# Nanobody variants against a Roseateles DUF2917 protein

Target, a DUF2917 domain-containing protein from Roseateles: MDSTITRTEITALPGSQRQQLELPASAASQLLKLRPGQRLLVQVSQGCLWLTRDGHLDDIFLPRGAQLQLQQAGNYRLGAFGPADAAVITSAL

Starting binder, a 124-residue nanobody (VHH): QVQLQESGGGLVQPGGSLRLSCAASGRTSDTLLMGWFRQAPGKGREFVASIDWRTGPTDYTDSVKGRFTISRDNAKNTMYLQMNNLKPEDTATYYCARVVRIGLWLTNVYRIHWGQGTQVTVSS

Co-folded model of the target and the binder:
């Protein structure tokens, strides 16, 4: 398999206050990279979210209105859980 | 510890049918919902169907509506996915998911347990 397959990737930005991520129900999950020292608040504004960190210790479901603080560096995968598109707001802390 | 065991995958011709099963071991009283996801080679994992474990309502991604039916047998702690009129684009590893409450906190954060996956291949 060619390792150059295009992937959707969102990197958490230092100093950014808010960033909205759209997660279509029919699309593959998106990759969010969290660098060491970064902290990110993830808030579900539409739909429901599944979220996992590579290594499987943080397999999480968030319904609409839920929020979660990410404090460990790593690669997180996020996707819609359910038929509705999900939307999340990420906020640098 | 809860384990999820998928079964029922295989190779079928377009238009064929398969029935997937997901048996949950351990206590399931804390289950919010269960569902099926799939992952094709080179793609991310995507939602297929879910069922509210307590009350029964079901949801489906648009591409499987009318062809796939999710159901449950609470006595056996087993969820099923009946897949009819299969198409080559349904080819994927199918994963069972179980969403559970996290312990003592009444937060809106839940844990997901994933199965190991079962392969469905629809030959063209």
């Amino acid at each position: 398999m060619d390792s150059t397959i295009t992937r959707t990737e969102i990197t958490a930005l230092p100093g950014s206050q808010r960033q909205q991520l759209e997660l279509p129900a029919s699309a593959a999950s998106q990759l969010l990279k969290l660098r060491p020292g970064q902290r990110l608040l993830v808030q579900v504004s539409q739909g429901c979210l599944w979220l996992t960190r590579d290594g499987h210790l943080d397999d999480i479901f968030l319904p609409r209105g839920a929020q979660l603080q990410l404090q460990q560096a790593g690669n997180y995968r996020l996707g819609a859980f359910g038929p509705a598109d999900a939307a999340v707001i990420t906020s640098a802390l | 510890q809860v384990q999820l065991q998928e079964s029922g995958g295989g190779l079928v011709q377009p238009g064929g049918s398969l029935r997937l099963s997901c048996a949950a071991s351990g206590r399931t009283s804390d289950t919010l919902l269960m569902g099926w996801f799939r992952q094709a080679p080179g793609k991310g994992r995507e939602f297929v169907a879910s069922i509210d474990w307590r009350t029964g309502p079901t949801d489906y991604t648009d591409s499987v509506k009318g062809r796939f039916t999710i159901s449950r047998d609470n006595a056996k702690n087993t969820m099923y996915l009946q897949m009819n009129n299969l198409k080559p684009e349904d080819t994927a590893t199918y994963y069972c998911a179980r969403v559970v409450r996290i312990g003592l906190w009444l937060t809106n954060v839940y844990r997901i347990h994933w199965g190991q996956g079962t392969q469905v291949t629809v030959s063209s």

The site centers on the target's D59–L62 strand, with W50 and the F81–P83 loop nearby. The binder's CDR3 runs along the strand, with backbone hydrogen bonds from Y110 to target F61 and from I112 to target D59. Binder L33, F37 and V99 gather around target F81, and binder F47 lies against target G82 and P83.

All structures here are predicted, and the binding outcomes are computed from their interfaces rather than measured. Numbering is sequential along each chain and follows no antibody scheme. Each variant is made from, and compared with, the best design so far, called the parent.

1. Carrying W105Y, the binder is predicted to bind about as strongly as the parent. Neither aromatic side chain makes steady contact with the target from this CDR3 position, which probably explains why ring size matters little. The parent stays.

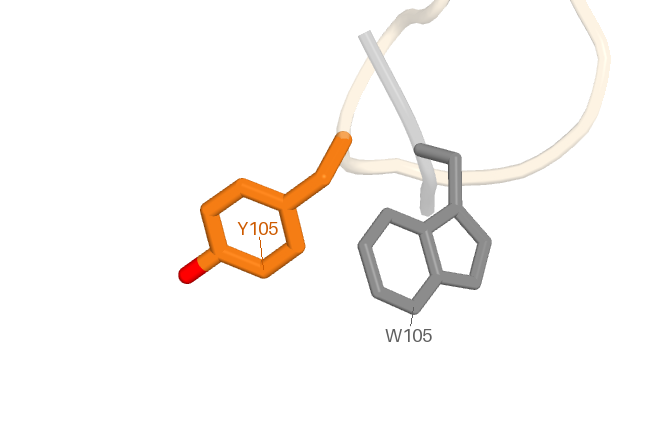
W105Y, with the old side chain gray and the new one orange; target residues, blue in close-ups, are too distant to be drawn here. Only one of the repeated predictions is pictured each time, with dashes for its possible hydrogen bonds; the text follows the consensus of the predictions, so the two can differ.

2. Change: R111S. Predicted effect on the binder's hold: neither tighter nor looser. In this parent, the CDR3 arginine only grazes target D59, and serine does the same. Binder V109 loses its contact with target I60 at no evident cost. The replacement is not kept.

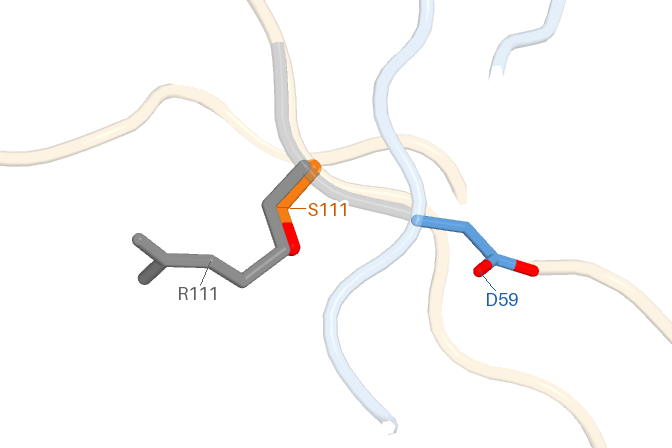
R111S beside target D59.

3. The S50A+N108W variant is predicted to bind less tightly than the parent. Binder S50, in CDR2, has no steady target contact, while N108, in CDR3, rests against target P63 and A66. The variant cannot be placed reliably on the target. Tryptophan may be too bulky here, but its effect cannot be separated from that of S50A. Both are dropped.

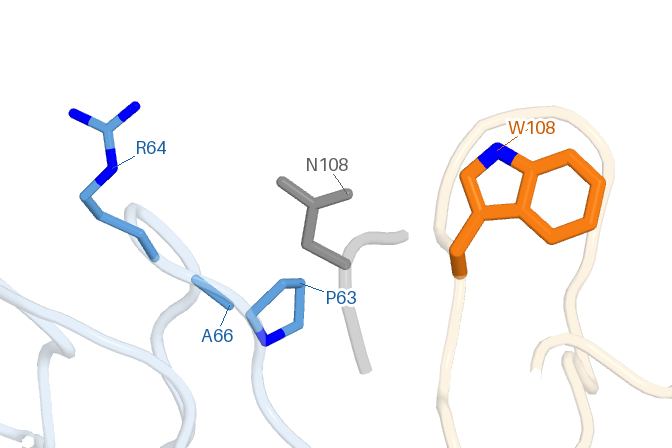
N108W laid onto the parent's pose, with target P63, R64 and A66.

4. With L32R+I112V, the modelled interaction is weaker than the parent's. Binder L32, in CDR1, just brushes target F61, whereas I112 nestles among target W50, D59, I60, F61 and F81. No dependable binding geometry emerges for the variant. A shorter side chain in that largely hydrophobic cluster, or a new charge near target F61, could be responsible. The parent stays.

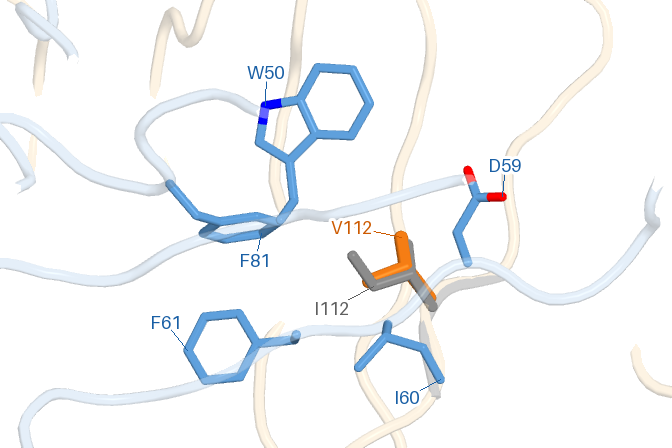
I112V among target W50, D59, I60, F61 and F81.

5. Change: W105Y+L106P. Predicted effect on the hold: tighter. Neither CDR3 position has steady target contact before or after, so contacts do not explain the gain. Since W105Y alone is neutral, proline may help by restricting the loop's shape, on its own or together with tyrosine. Both replacements carry forward into the new parent.

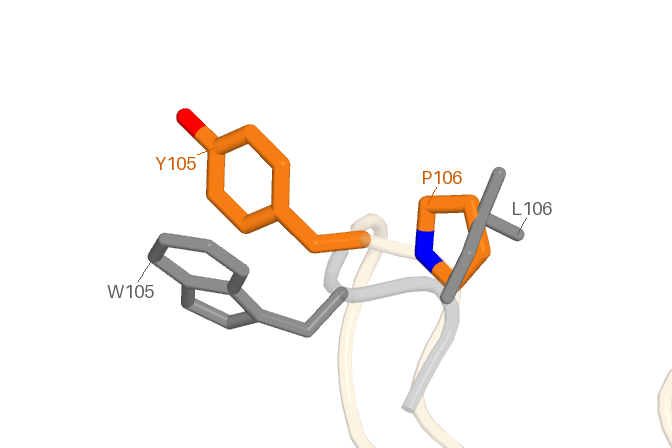
W105Y+L106P, with no target residue near enough to draw.

6. The N108P variant is predicted to bind far less tightly than the parent. Asparagine lies against target P63 and A66; proline gives up those contacts, and nothing is gained elsewhere. Proline restricts the backbone and, in this parent, may leave the loop poorly placed to compensate. N108 stays.

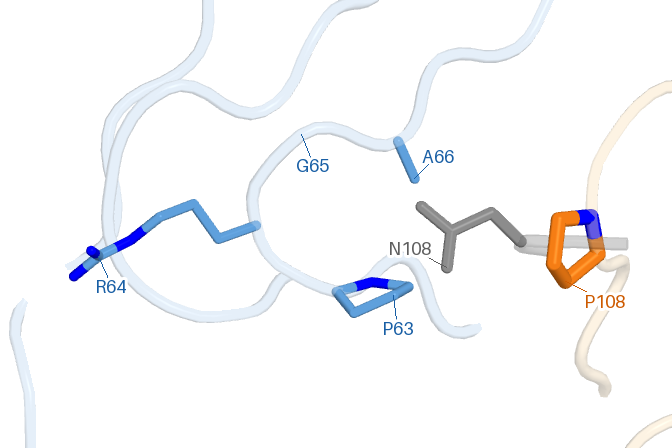
N108P near target P63, R64, G65 and A66.

7. Carrying I102V+Y110M, the binder forms a far weaker predicted interaction than the parent. In CDR3, I102's faint contact with target I60 disappears. M110 keeps the backbone hydrogen bond and packing with target F61 but lacks tyrosine's contact with target P63. New contacts from binder L33 to target F61, and binder R45 and W114 to target W50, do not compensate. Aromatic rings stack well on proline, so losing tyrosine is a plausible cause, though untested alone. Neither replacement is kept.

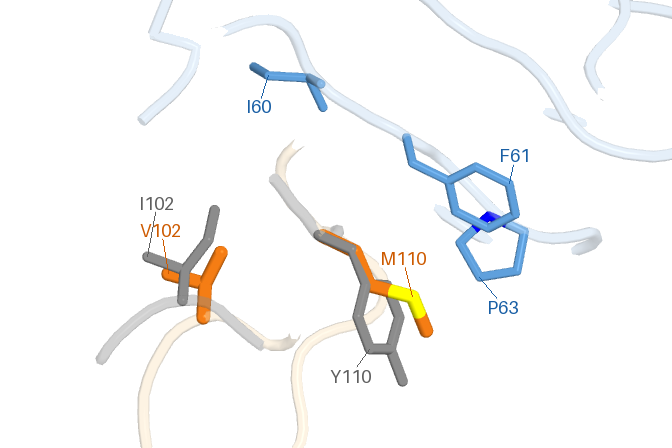
I102V+Y110M with target I60, F61 and P63.

8. Change: V100T. Expected effect on the hold: essentially none. Threonine is close to valine in shape but polar, and neither engages the target steadily from this CDR3 position, so the hydroxyl probably has little to disturb. The parent stays.

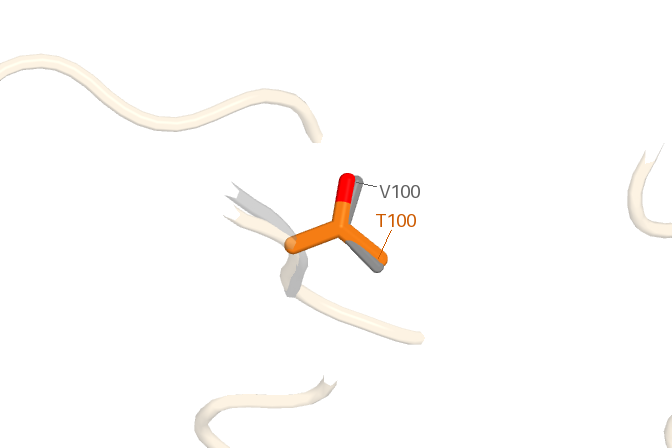
V100T, with no target residue within drawing distance.

9. The V109S variant binds far less tightly than the parent in the prediction. This CDR3 valine sits against target I60 and L62, while serine makes no lasting contact. Neighboring binder N108 also leaves target P63 and A66, although binder R45 gains contact with target W50. A small polar side chain seems unable to anchor the loop on this hydrophobic patch. V109 stays.

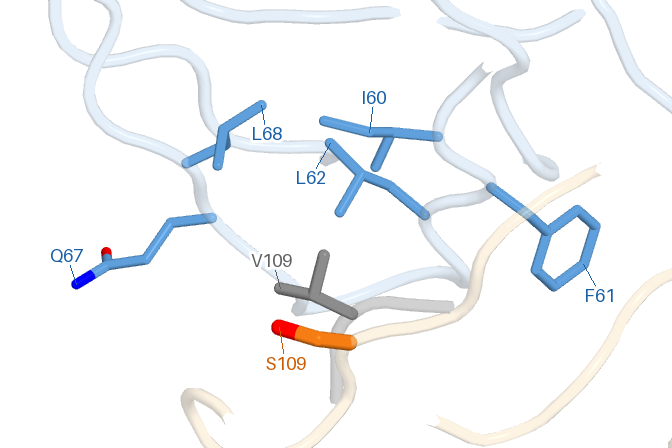
V109S with target I60, F61, L62, Q67 and L68.

10. With Y110W+I112T, the computed interaction is far weaker than the parent's. The binder shifts, and both positions lose their backbone pairing with the target strand. W110 instead lies against target S29, W50 and R77–G79, hydrogen bonding to S29 and T52. T112 only skims target S26, A80 and F81. Binder F37 leaves target W50, and binder N108 leaves target P63 and A66. The larger ring, the polar threonine or both may prevent the original fit. The pair is dropped.

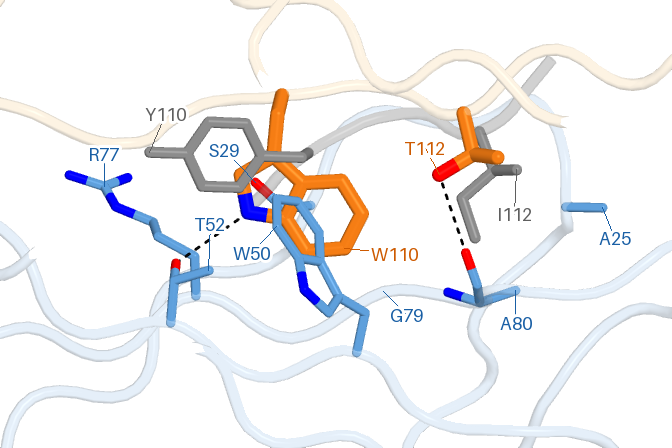
Y110W+I112T, with the parent laid onto the new pose, near target residues including S29, W50, T52, R77 and A80.

11. Change: V99Y+Y110D. Predicted effect on the hold: far looser. In the parent's CDR3, V99 touches target F61 and F81, and Y110 covers target F61 and P63. The variant's placement is too uncertain to assign contacts. Crowding at position 99 and a charge against a nonpolar surface at 110 are both possible causes. The parent stays.

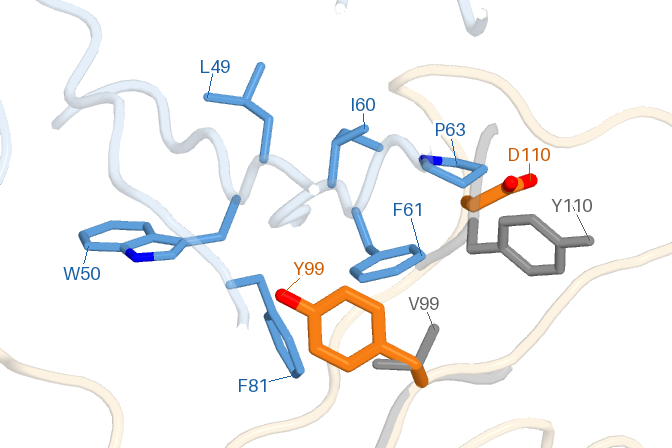
V99Y+Y110D laid onto the parent's pose, near target residues including W50, F61, P63 and F81.

12. The A97L variant is predicted to bind far more tightly than the parent. At the base of CDR3, alanine hardly reaches target F81, whereas leucine packs against it. The framework joins in: binder F47 meets target F81, and binder R45 and W114 meet target W50. Binder V109 and W114 give up packing with target I60 and D59, respectively. The longer hydrophobic side chain probably fills a gap beside the aromatic ring. A97L joins W105Y+L106P in the new parent.

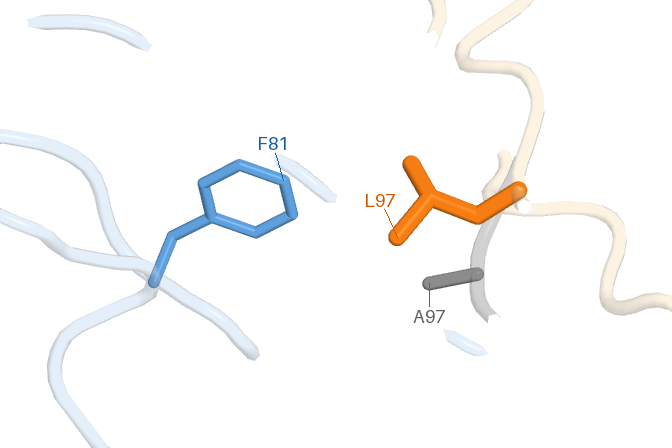
A97L beside target F81.

13. Carrying L104G+R111S, the binder forms a far weaker modelled interaction than the parent. CDR3 position 104 has no steady target contact with either residue. In this parent, however, R111 forms a salt bridge with target D58, while serine merely grazes target D59. Binder F47, N108 and V109 also lose contact with target F81, P63 and L62, respectively. The lost charge pair or glycine's flexibility could contribute. Neither replacement is kept.

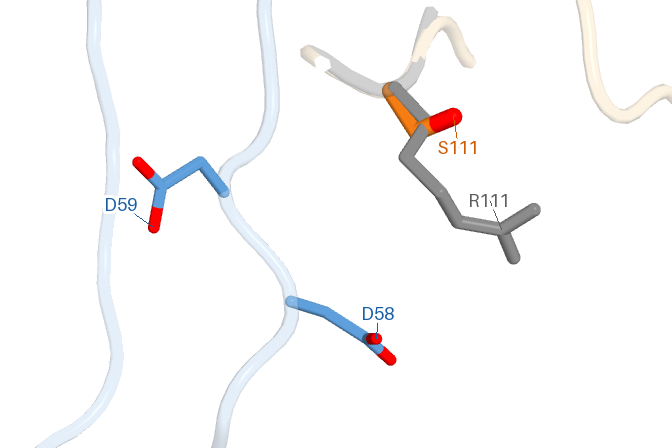
R111S, from the L104G+R111S variant, with target D58 and D59.

14. Change: R111S alone. Predicted effect on the hold: far looser, even without L104G. The salt bridge to target D58 again disappears. Binder F47 leaves target F81, and binder V109 trades target L68 for I60. The same replacement is neutral in variant 2, whose parent lacks the bridge, which suggests that arginine matters once it is positioned to reach the aspartate. R111 stays.

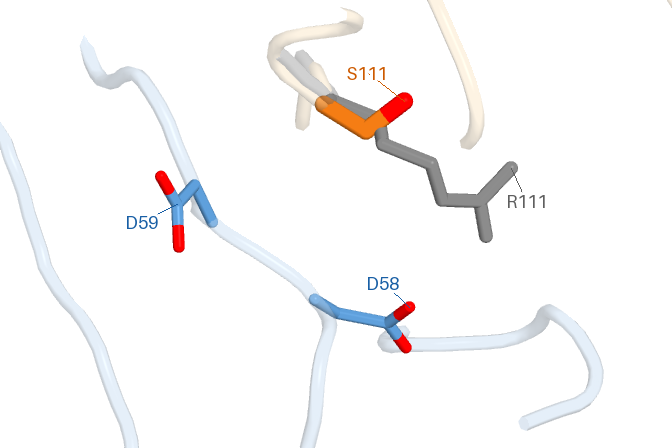
R111S alone, with target D58 and D59.

15. The T107S+V109I variant is expected to bind about as tightly as the parent. CDR3 position 107 has no steady target contact either way. I109 keeps valine's contact with target L62 but not L68, and binder I112 loses target I60. Unlike serine in variant 9, isoleucine remains branched and hydrophobic, which appears sufficient. The parent stays.

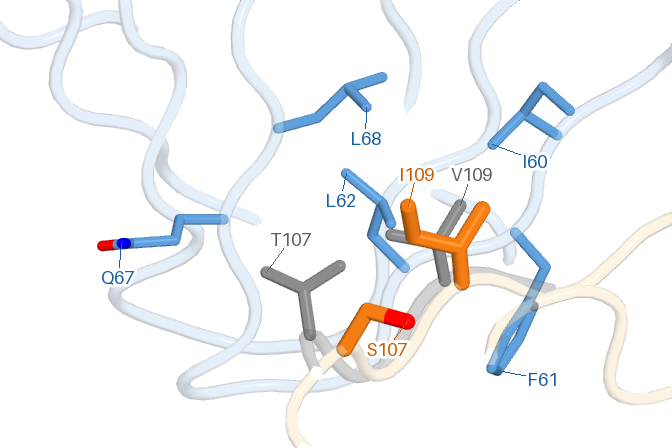
T107S+V109I with target I60, F61, L62, Q67 and L68.

16. With P57R+V100T, the predicted interaction roughly matches the parent's. Neither position 57 in CDR2 nor position 100 in CDR3 steadily touches the target before or after, which probably explains why even an added charge is tolerated. The pair is not carried forward.

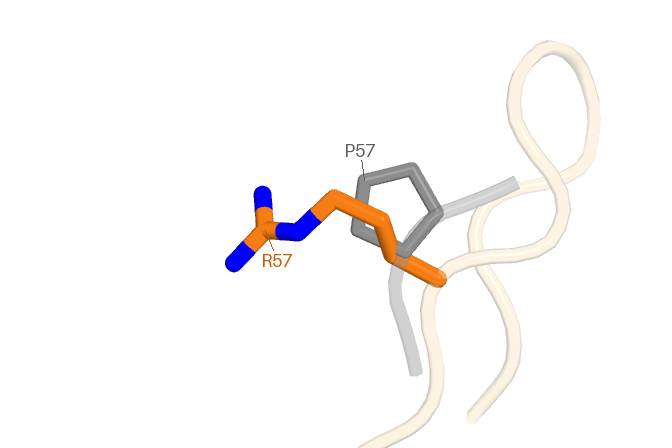
P57R, with no target residue close enough to appear.

17. Change: N108P. Computed effect on the hold: neither tighter nor looser. Asparagine's packing with target P63 and A66 gives way to light contact with target L62 and A66. This time, binder P106 settles against target Q67, while binder T107 touches target A66 and hydrogen bonds to the backbone of target Q67. These gains, absent in variant 6, may offset the loss. The parent stays.

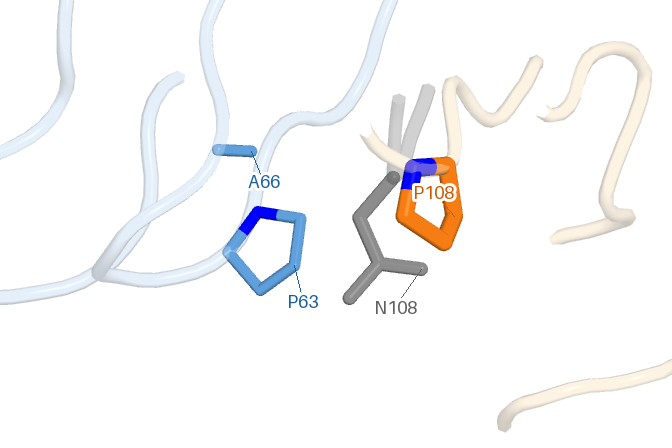
N108P with target P63 and A66.

The best design overall carries A97L+W105Y+L106P and is predicted to bind far more tightly than the starting nanobody, with a confidently modelled interface: QVQLQESGGGLVQPGGSLRLSCAASGRTSDTLLMGWFRQAPGKGREFVASIDWRTGPTDYTDSVKGRFTISRDNAKNTMYLQMNNLKPEDTATYYCLRVVRIGLYPTNVYRIHWGQGTQVTVSS

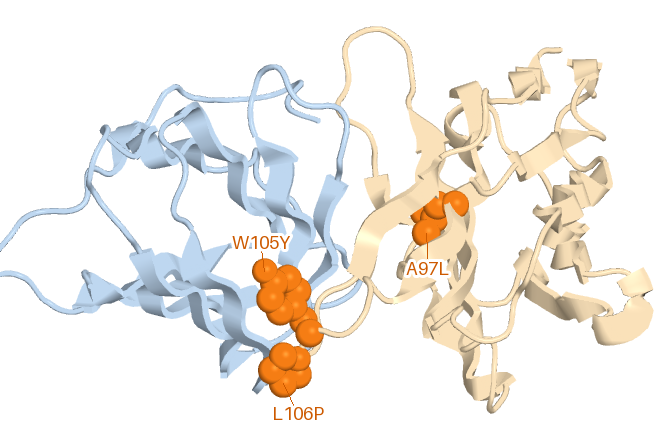
The whole final complex, with the target pale blue, the binder pale orange and the A97L+W105Y+L106P side chains as orange spheres.

The predictions favor a binder that covers the target's aromatic W50, F61 and F81 while pairing backbone to backbone with its D59–L62 strand. Leucine suits binder position 97 far better than alanine, joining L33, F37 and F47 around target F81. Binder L32 and V99 lie against target F61, and framework R45 and W114 against target W50.

Along the strand, they favor valine or isoleucine at binder position 109, and arginine at 111 where it can reach target D58. Small hydrophobic V99, aromatic Y110 and branched I112 appear worth keeping, although each is replaced only alongside another residue. Binder Y105 and P106 are favored as a pair despite making no steady contact, and asparagine is the safer choice at 108, where tolerance of proline depends on the parent.

The predictions argue against serine at binder position 109 and against breaking the salt bridge from 111. More tentatively, they disfavor bulky rings at 99 or 108, smaller or polar residues at 112, and new charges next to target F61.